# Side-chain replacements in a minibinder against a bacterial phosphohydrolase

The target is a bacterial phosphohydrolase.

Target sequence: MQTYTGRAFYPLDPRPQDVAIDDIAHALAHLCRYGGHSRFFYSVAEHSLLLARYAAASPDMAPKDAADLALCALLHDASEAYLVDVPRPLKIMLPLYAVMEARVQAAIAARFGLSHGLSGLVRDLDHRILTDERLQLMETPPQPWATDAEPLGVIITGMSPRRAEREFLDEFHRLRWGAR

Starting binder sequence: MKRKELSDEAKEEIADEYRKKLKKAKKKKGKKRYKEIPKIYEEFAKSREKFQKIFAQFEGETLEEFKEAWKKN

Here is the predicted structure of the unmutated complex.
């Protein structure tokens, strides 16, 4: 496929050298979450920003460890820049998609030197933000909020694609500087 | 053309009020925090819908003109 910056990217044979942060930021800022059923536009880039900023502000972590976690959170859905956001019920019916997603994510992790072993912490944050997202973006659920995970306590503004792209790039560069 | 959508700056200004409420709610413990955060999100969702409806009908050009239109509704 041809990316936003004009690079050739091969989803069936992803290579770290073909990954560019400008392509990821642009694509994620234009990809809606929840299949577009949210009350307003909510991008994968904004979702990733909210997680990364929450992680970077972790009071119980050394600044370098918080920056490493935040960078992993920022890029945890970066494979969707190449594979699009697919709803979880469809993903579980598409086992080859999961294999390709893992290969693309591995190439991204290699490209940017992402820390290993932080996936559990990122998954916990990603699970908790679903409560924040559901309550702010969706109609009242049939189940009470009390059965959901404890929310992160973040406000979702529905950033325009242009702002989400710019802030995603700024956060990426800020976190890489802080992680070094 | 996105004249009838709130600017990112306006979205942030609306959100800042609720961020302050969330900061206070997060300092509470136990069931108080658990009950207050969903209420804040519900208030924010309703406020956003109201702002968006008023903004879709707004014909002015400045944030100050929008604030005046908001006060009338």

All structures and binding effects described here come from calculation rather than experiment.

## 1. Tyr41 to Lys

Binder Tyr41, in helix 2, rests against target Asp132, Leu135, Gln136 and Ile155, and hydrogen-bonds to Asp132 and the backbone of Gly153 and Val154. With Lys, predicted binding is weaker. The variant cannot be placed reliably, but a charge may suit this partly nonpolar site poorly.

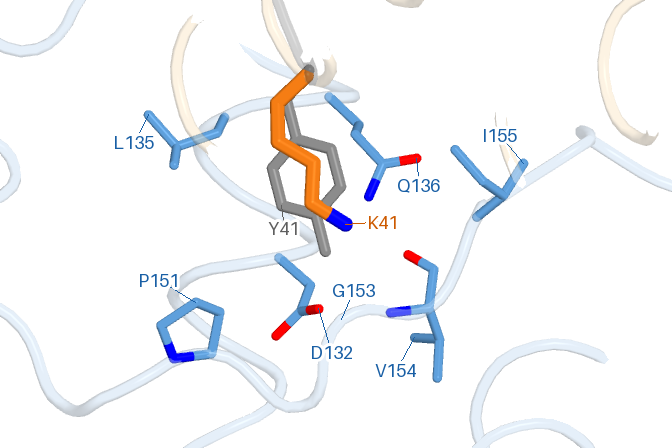
Tyr41 (gray) to Lys (orange), overlaid on the parent pose, with target residues including Asp132, Gln136 and Val154 in blue. Only one of the repeated predictions is pictured each time, with dashes for its possible hydrogen bonds; the text follows the consensus of the predictions, so the two can differ.

## 2. Arg33 to Glu

Binder Arg33, in helix 2, forms a salt bridge with target Glu150. Its replacement by Glu is disfavored by the calculation. The new geometry is uncertain, although repulsion between the two carboxylates is a likely cause.

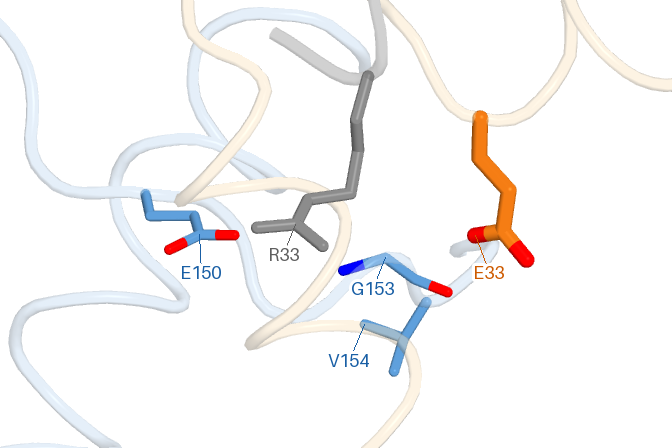
Arg33 to Glu, overlaid on the parent pose, near target Glu150, Gly153 and Val154.

## 3. Asp8 to Asn

In binder helix 1, Asp8 hydrogen-bonds to the side chain and backbone of target Ser160 and also contacts Arg163. Asn leaves predicted binding about the same and is not kept. It only grazes Arg163, and binder Lys11 and Lys26 lose contacts too. These losses leave the neutral result unexplained.

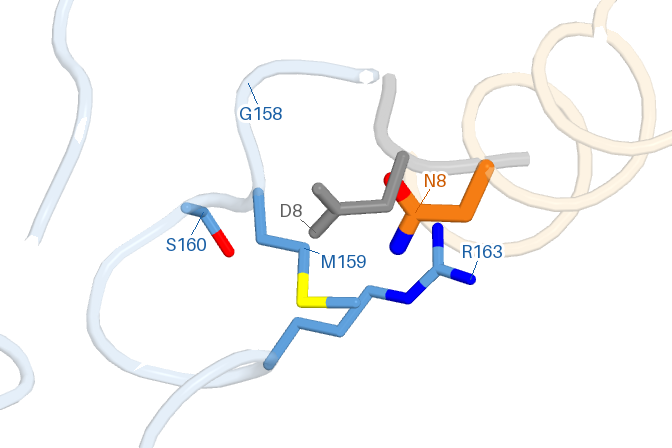
Asp8 to Asn, with target Gly158, Met159, Ser160 and Arg163.

## 4. Lys2 to Arg

Binder Lys2 lies in the N-terminal loop and has no lasting target contact. Arg is predicted to be harmless but offers no advantage, so the parent sequence stays. It likewise finds no steady partner, and preserving the charge probably changes little.

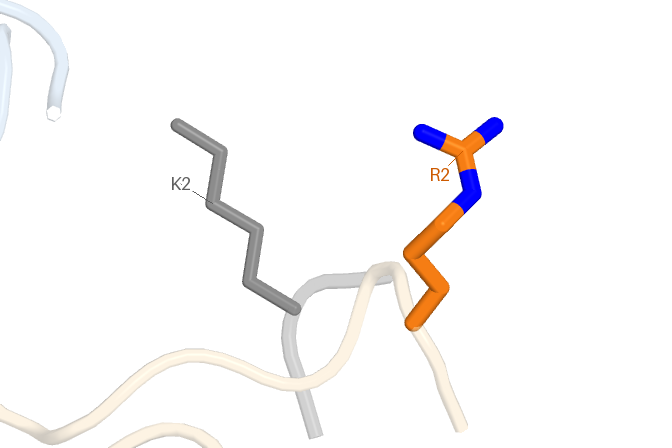
Lys2 to Arg, with the parent overlaid on the new pose and no target residue close enough to show.

## 5. Glu12 to Leu

Binder Glu12, in helix 1, lies against target Arg163 and forms a salt bridge with it. The modelled interaction gets weaker with Leu. No dependable structure emerges, but the loss of charge pairing is a plausible reason.

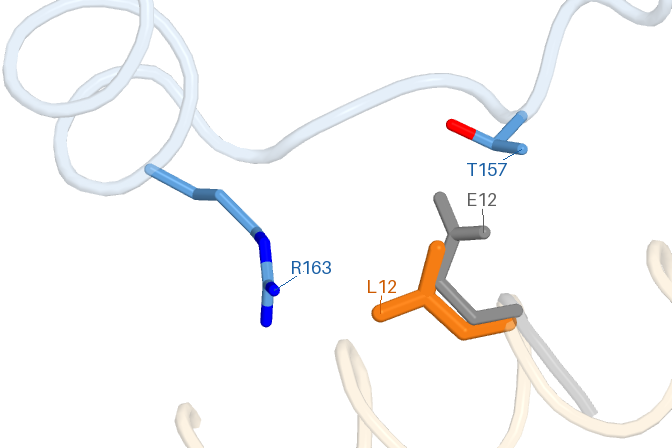
Glu12 to Leu, beside target Thr157 and Arg163.

## 6. Tyr18 to Phe

Tyr18, in binder helix 1, leans on target Ile155. The calculation is indifferent to Phe, and Tyr is retained. Phe makes the same contact, suggesting that the ring matters more here than the hydroxyl.

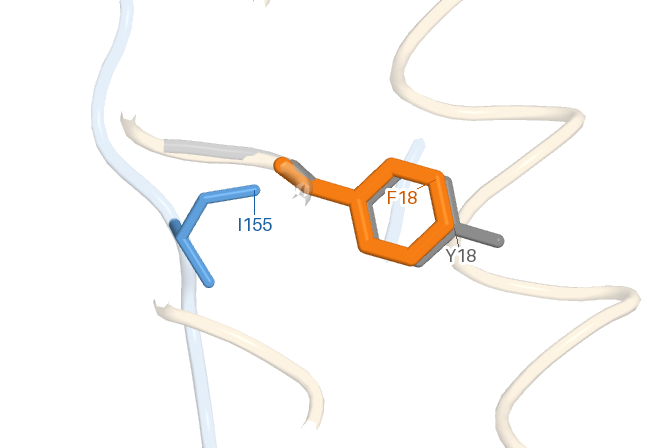
Tyr18 to Phe, next to target Ile155.

## 7. Tyr41 to Asp

This design returns to binder Tyr41, which links target Asp132 with the loop around Val154. Asp brings a predicted loss. Its contacts cannot be assigned, but a short, negative side chain may repel Asp132 while failing to reach the loop.

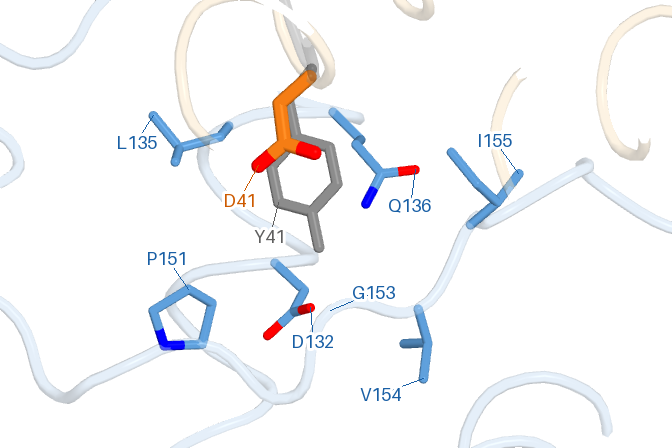
Tyr41 to Asp, overlaid on the parent pose, among target Asp132, Leu135, Gln136 and Val154.

## 8. Ile40 to Leu

Binder Ile40, in helix 2, makes no persistent contact with the target. Leu is predicted to be harmful. The complex is poorly defined and contacts offer no explanation, though different branching might disturb the binder's own packing.

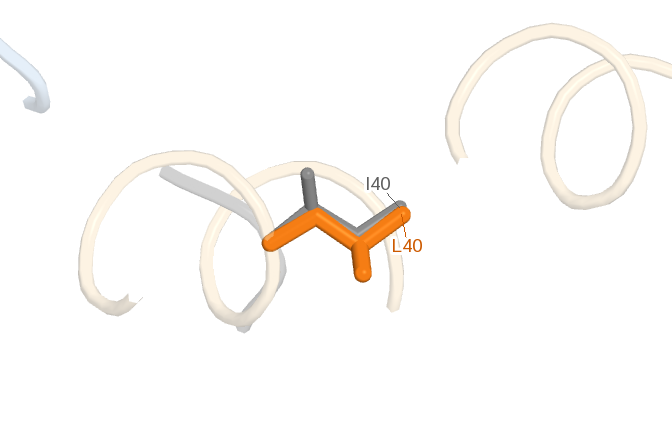
Ile40 to Leu, with no target residue near enough to appear.

## 9. Arg48 to Pro

From binder helix 2, Arg48 touches target Phe40 and hydrogen-bonds to the backbone of Thr157. Predicted binding is weaker with Pro. The binding mode is unresolved, but Pro cannot donate that hydrogen bond and may also distort the helix.

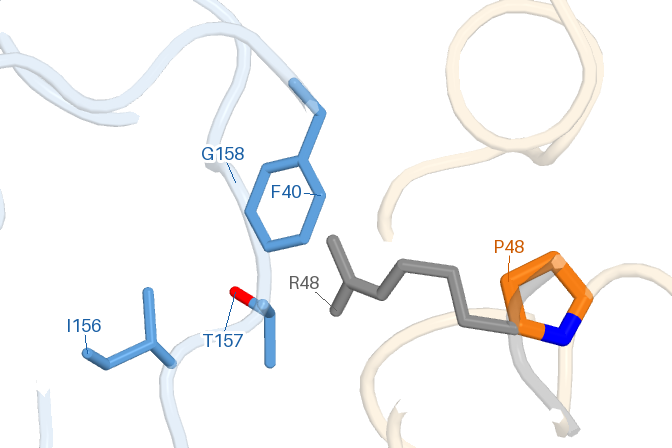
Arg48 to Pro, with target Phe40, Ile156, Thr157 and Gly158.

## 10. Tyr34 to Arg

Binder Tyr34, in helix 2, only brushes target Trp145. Arg is favored by the calculation, and this design becomes the parent sequence. Arg34 has no steady partner in this model, so contacts do not explain the gain. Longer-range attraction to target Asp148 and Glu150 is one possibility.

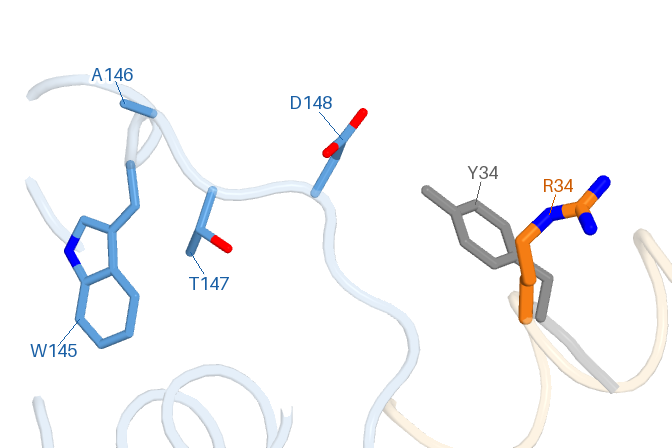
Tyr34 to Arg, near target Trp145, Ala146, Thr147 and Asp148.

## 11. Ala15 to Met

Ala15, in binder helix 1, makes slight contact with target Ile155 and Thr157. Met causes a large predicted loss against the new parent sequence. No trustworthy arrangement is found, possibly because a long side chain cannot fit where the helix approaches the target loop.

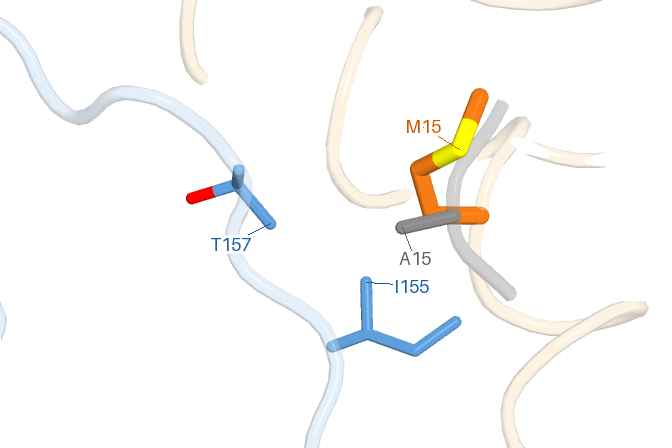
Ala15 to Met, beside target Ile155 and Thr157.

## 12. Arg48 to Trp

Here Trp replaces binder Arg48, the partner of target Phe40 and the Thr157 backbone. The calculation disfavors this replacement. The ring's position is uncertain, but the results for Trp and Pro together suggest a need for the flexible reach and hydrogen bonding of Arg.

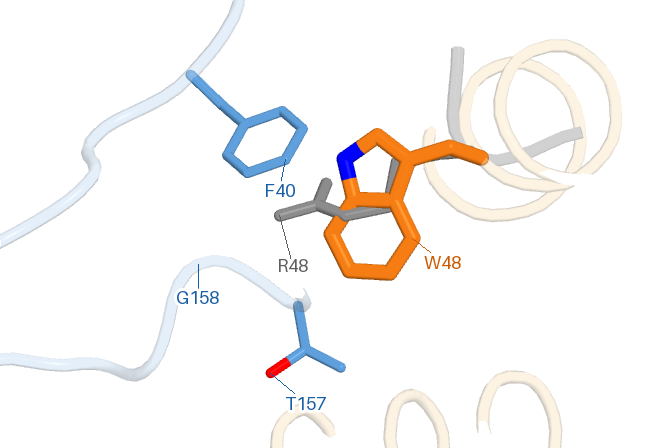
Arg48 to Trp, with target Phe40, Thr157 and Gly158.

## 13. Leu22 to Arg

In the current parent sequence, Leu22 of helix 1 nestles against target Gly153, Val154 and Ile155. With Arg, the modelled interaction gets much weaker. The new contacts are unknown, but burying a long, charged side chain against this nonpolar patch is probably costly.

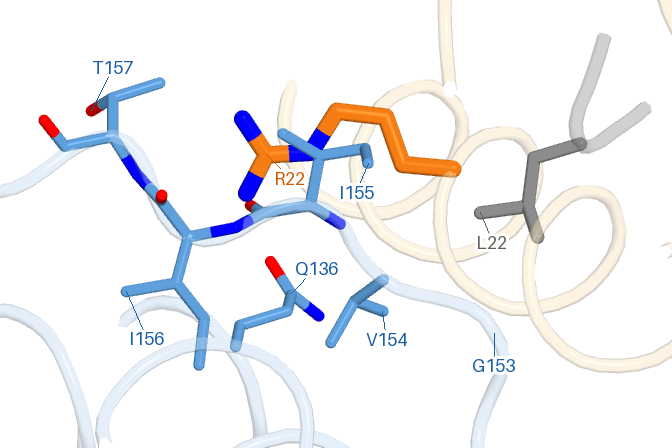
Leu22 to Arg, overlaid on the parent pose, near target Gln136 and the stretch from Gly153 to Thr157.

## 14. Arg33 to Lys

Binder Arg33, still paired with target Glu150, is replaced by Lys. Predicted binding is far weaker. The model gives no reliable placement, but positive charge alone appears insufficient. The salt bridge may depend on the longer reach and forked guanidinium group of Arg, which both Lys and Glu lack.

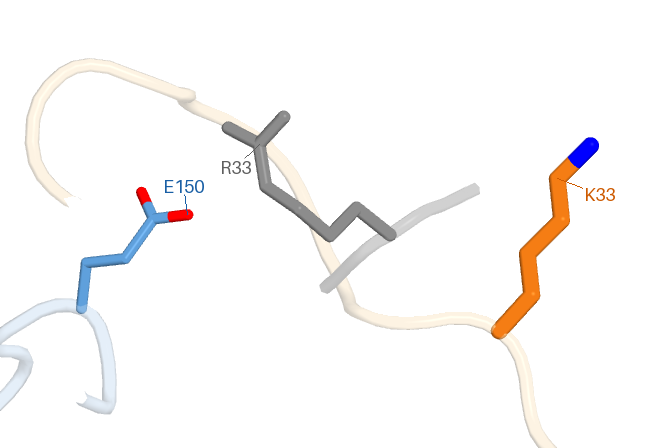
Arg33 to Lys, overlaid on the parent pose, beside target Glu150.

## 15. Tyr41 to Gln

Binder Tyr41 now hydrogen-bonds to target Asp132 and the Val154 backbone, while also touching Leu135, Gln136 and Ile155. Gln produces a large predicted gain and joins Arg34 in the parent sequence.

Gln41 keeps both hydrogen bonds and the Gln136 contact. Elsewhere, binder Glu9 takes over the salt bridge to target Arg163 from binder Glu12, which bonds to target Thr157 instead. Binder Pro38 loses contact with target Leu135, and binder Lys2 approaches the like-charged target Arg162. A neutral amide may satisfy the polar partners of position 41 with less bulk than Tyr and without the charge of Lys or Asp.

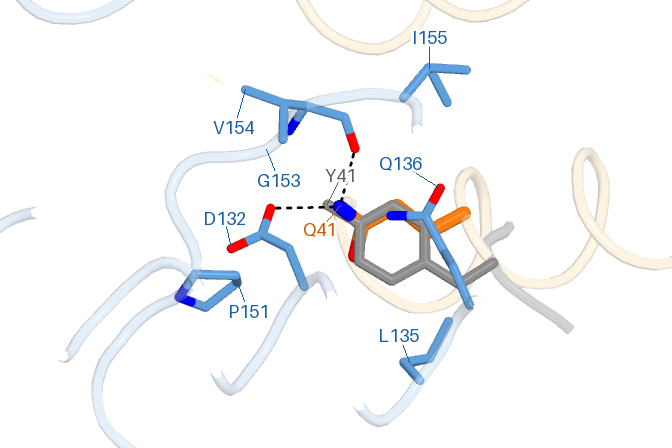
Tyr41 to Gln, among target Asp132, Leu135, Gln136, Val154 and Ile155.

## 16. Lys4 to Glu

Binder Lys4, early in helix 1, has no stable target contact. Glu is predicted to be helpful and is carried forward. Glu4 settles against target Ser160, and binder Phe44 gains contact with target Ile156. Binder Glu12 and Lys26 lose hydrogen bonds to target Thr157 and the Leu152 backbone, respectively. The charge reversal may suit the positive surface around target Arg162, although Glu4 forms no salt bridge.

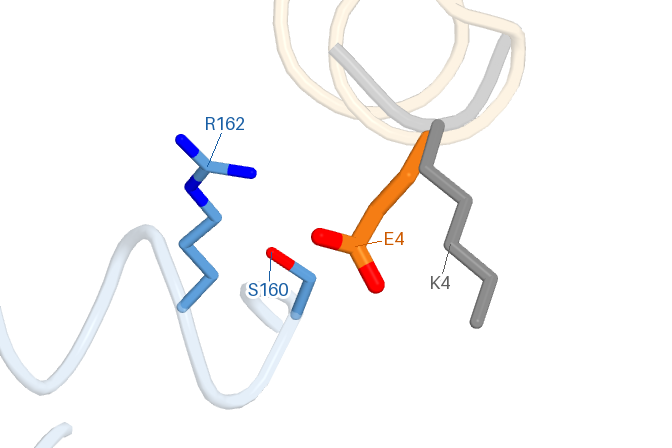
Lys4 to Glu, near target Ser160 and Arg162.

## What the predictions favor

The best design combines Tyr34 to Arg, Tyr41 to Gln and Lys4 to Glu. Its interface is modelled with confidence, and its predicted binding is far stronger than that of the starting binder.

Final binder sequence: MKREELSDEAKEEIADEYRKKLKKAKKKKGKKRRKEIPKIQEEFAKSREKFQKIFAQFEGETLEEFKEAWKKN

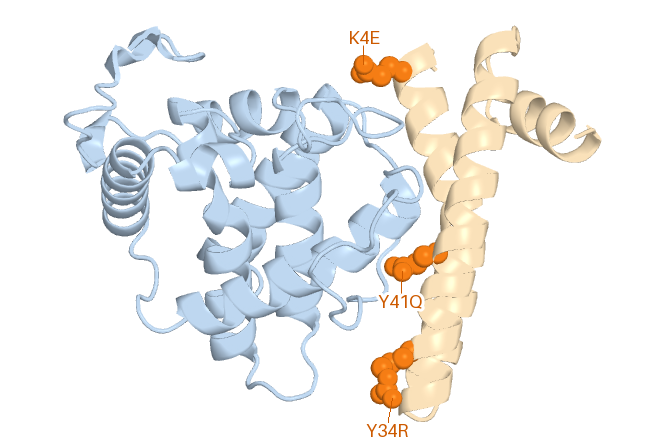
The final complex, with the target in pale blue, the binder in pale orange and the replaced side chains Glu4, Arg34 and Gln41 as orange spheres.

The predictions favor a binder that closely follows the target loop from Glu150 to Ser160. Binder Tyr18, Arg19, Leu22 and Phe44 gather around target Ile155. This region appears to want a nonpolar side chain at binder position 22 and a small one at 15, while either Tyr or Phe serves at 18.

Polar contacts surround this patch. Neutral Gln is the best residue tried at binder position 41, where it bridges target Asp132 and the Val154 backbone. Binder Lys11, Lys26 and Arg48 also hydrogen-bond to the loop backbone. Arg is preferred at binder positions 33 and 34, both of which meet target Glu150 in the final model. Acidic residues suit binder positions 4 and 12, toward target Arg162 and Arg163, although position 8 tolerates Asn.

On the binder, the calculations argue against bulk at 15, charge at 22 or 41, Lys or Glu at 33, Leu at 12 or 40, and Pro or Trp at 48.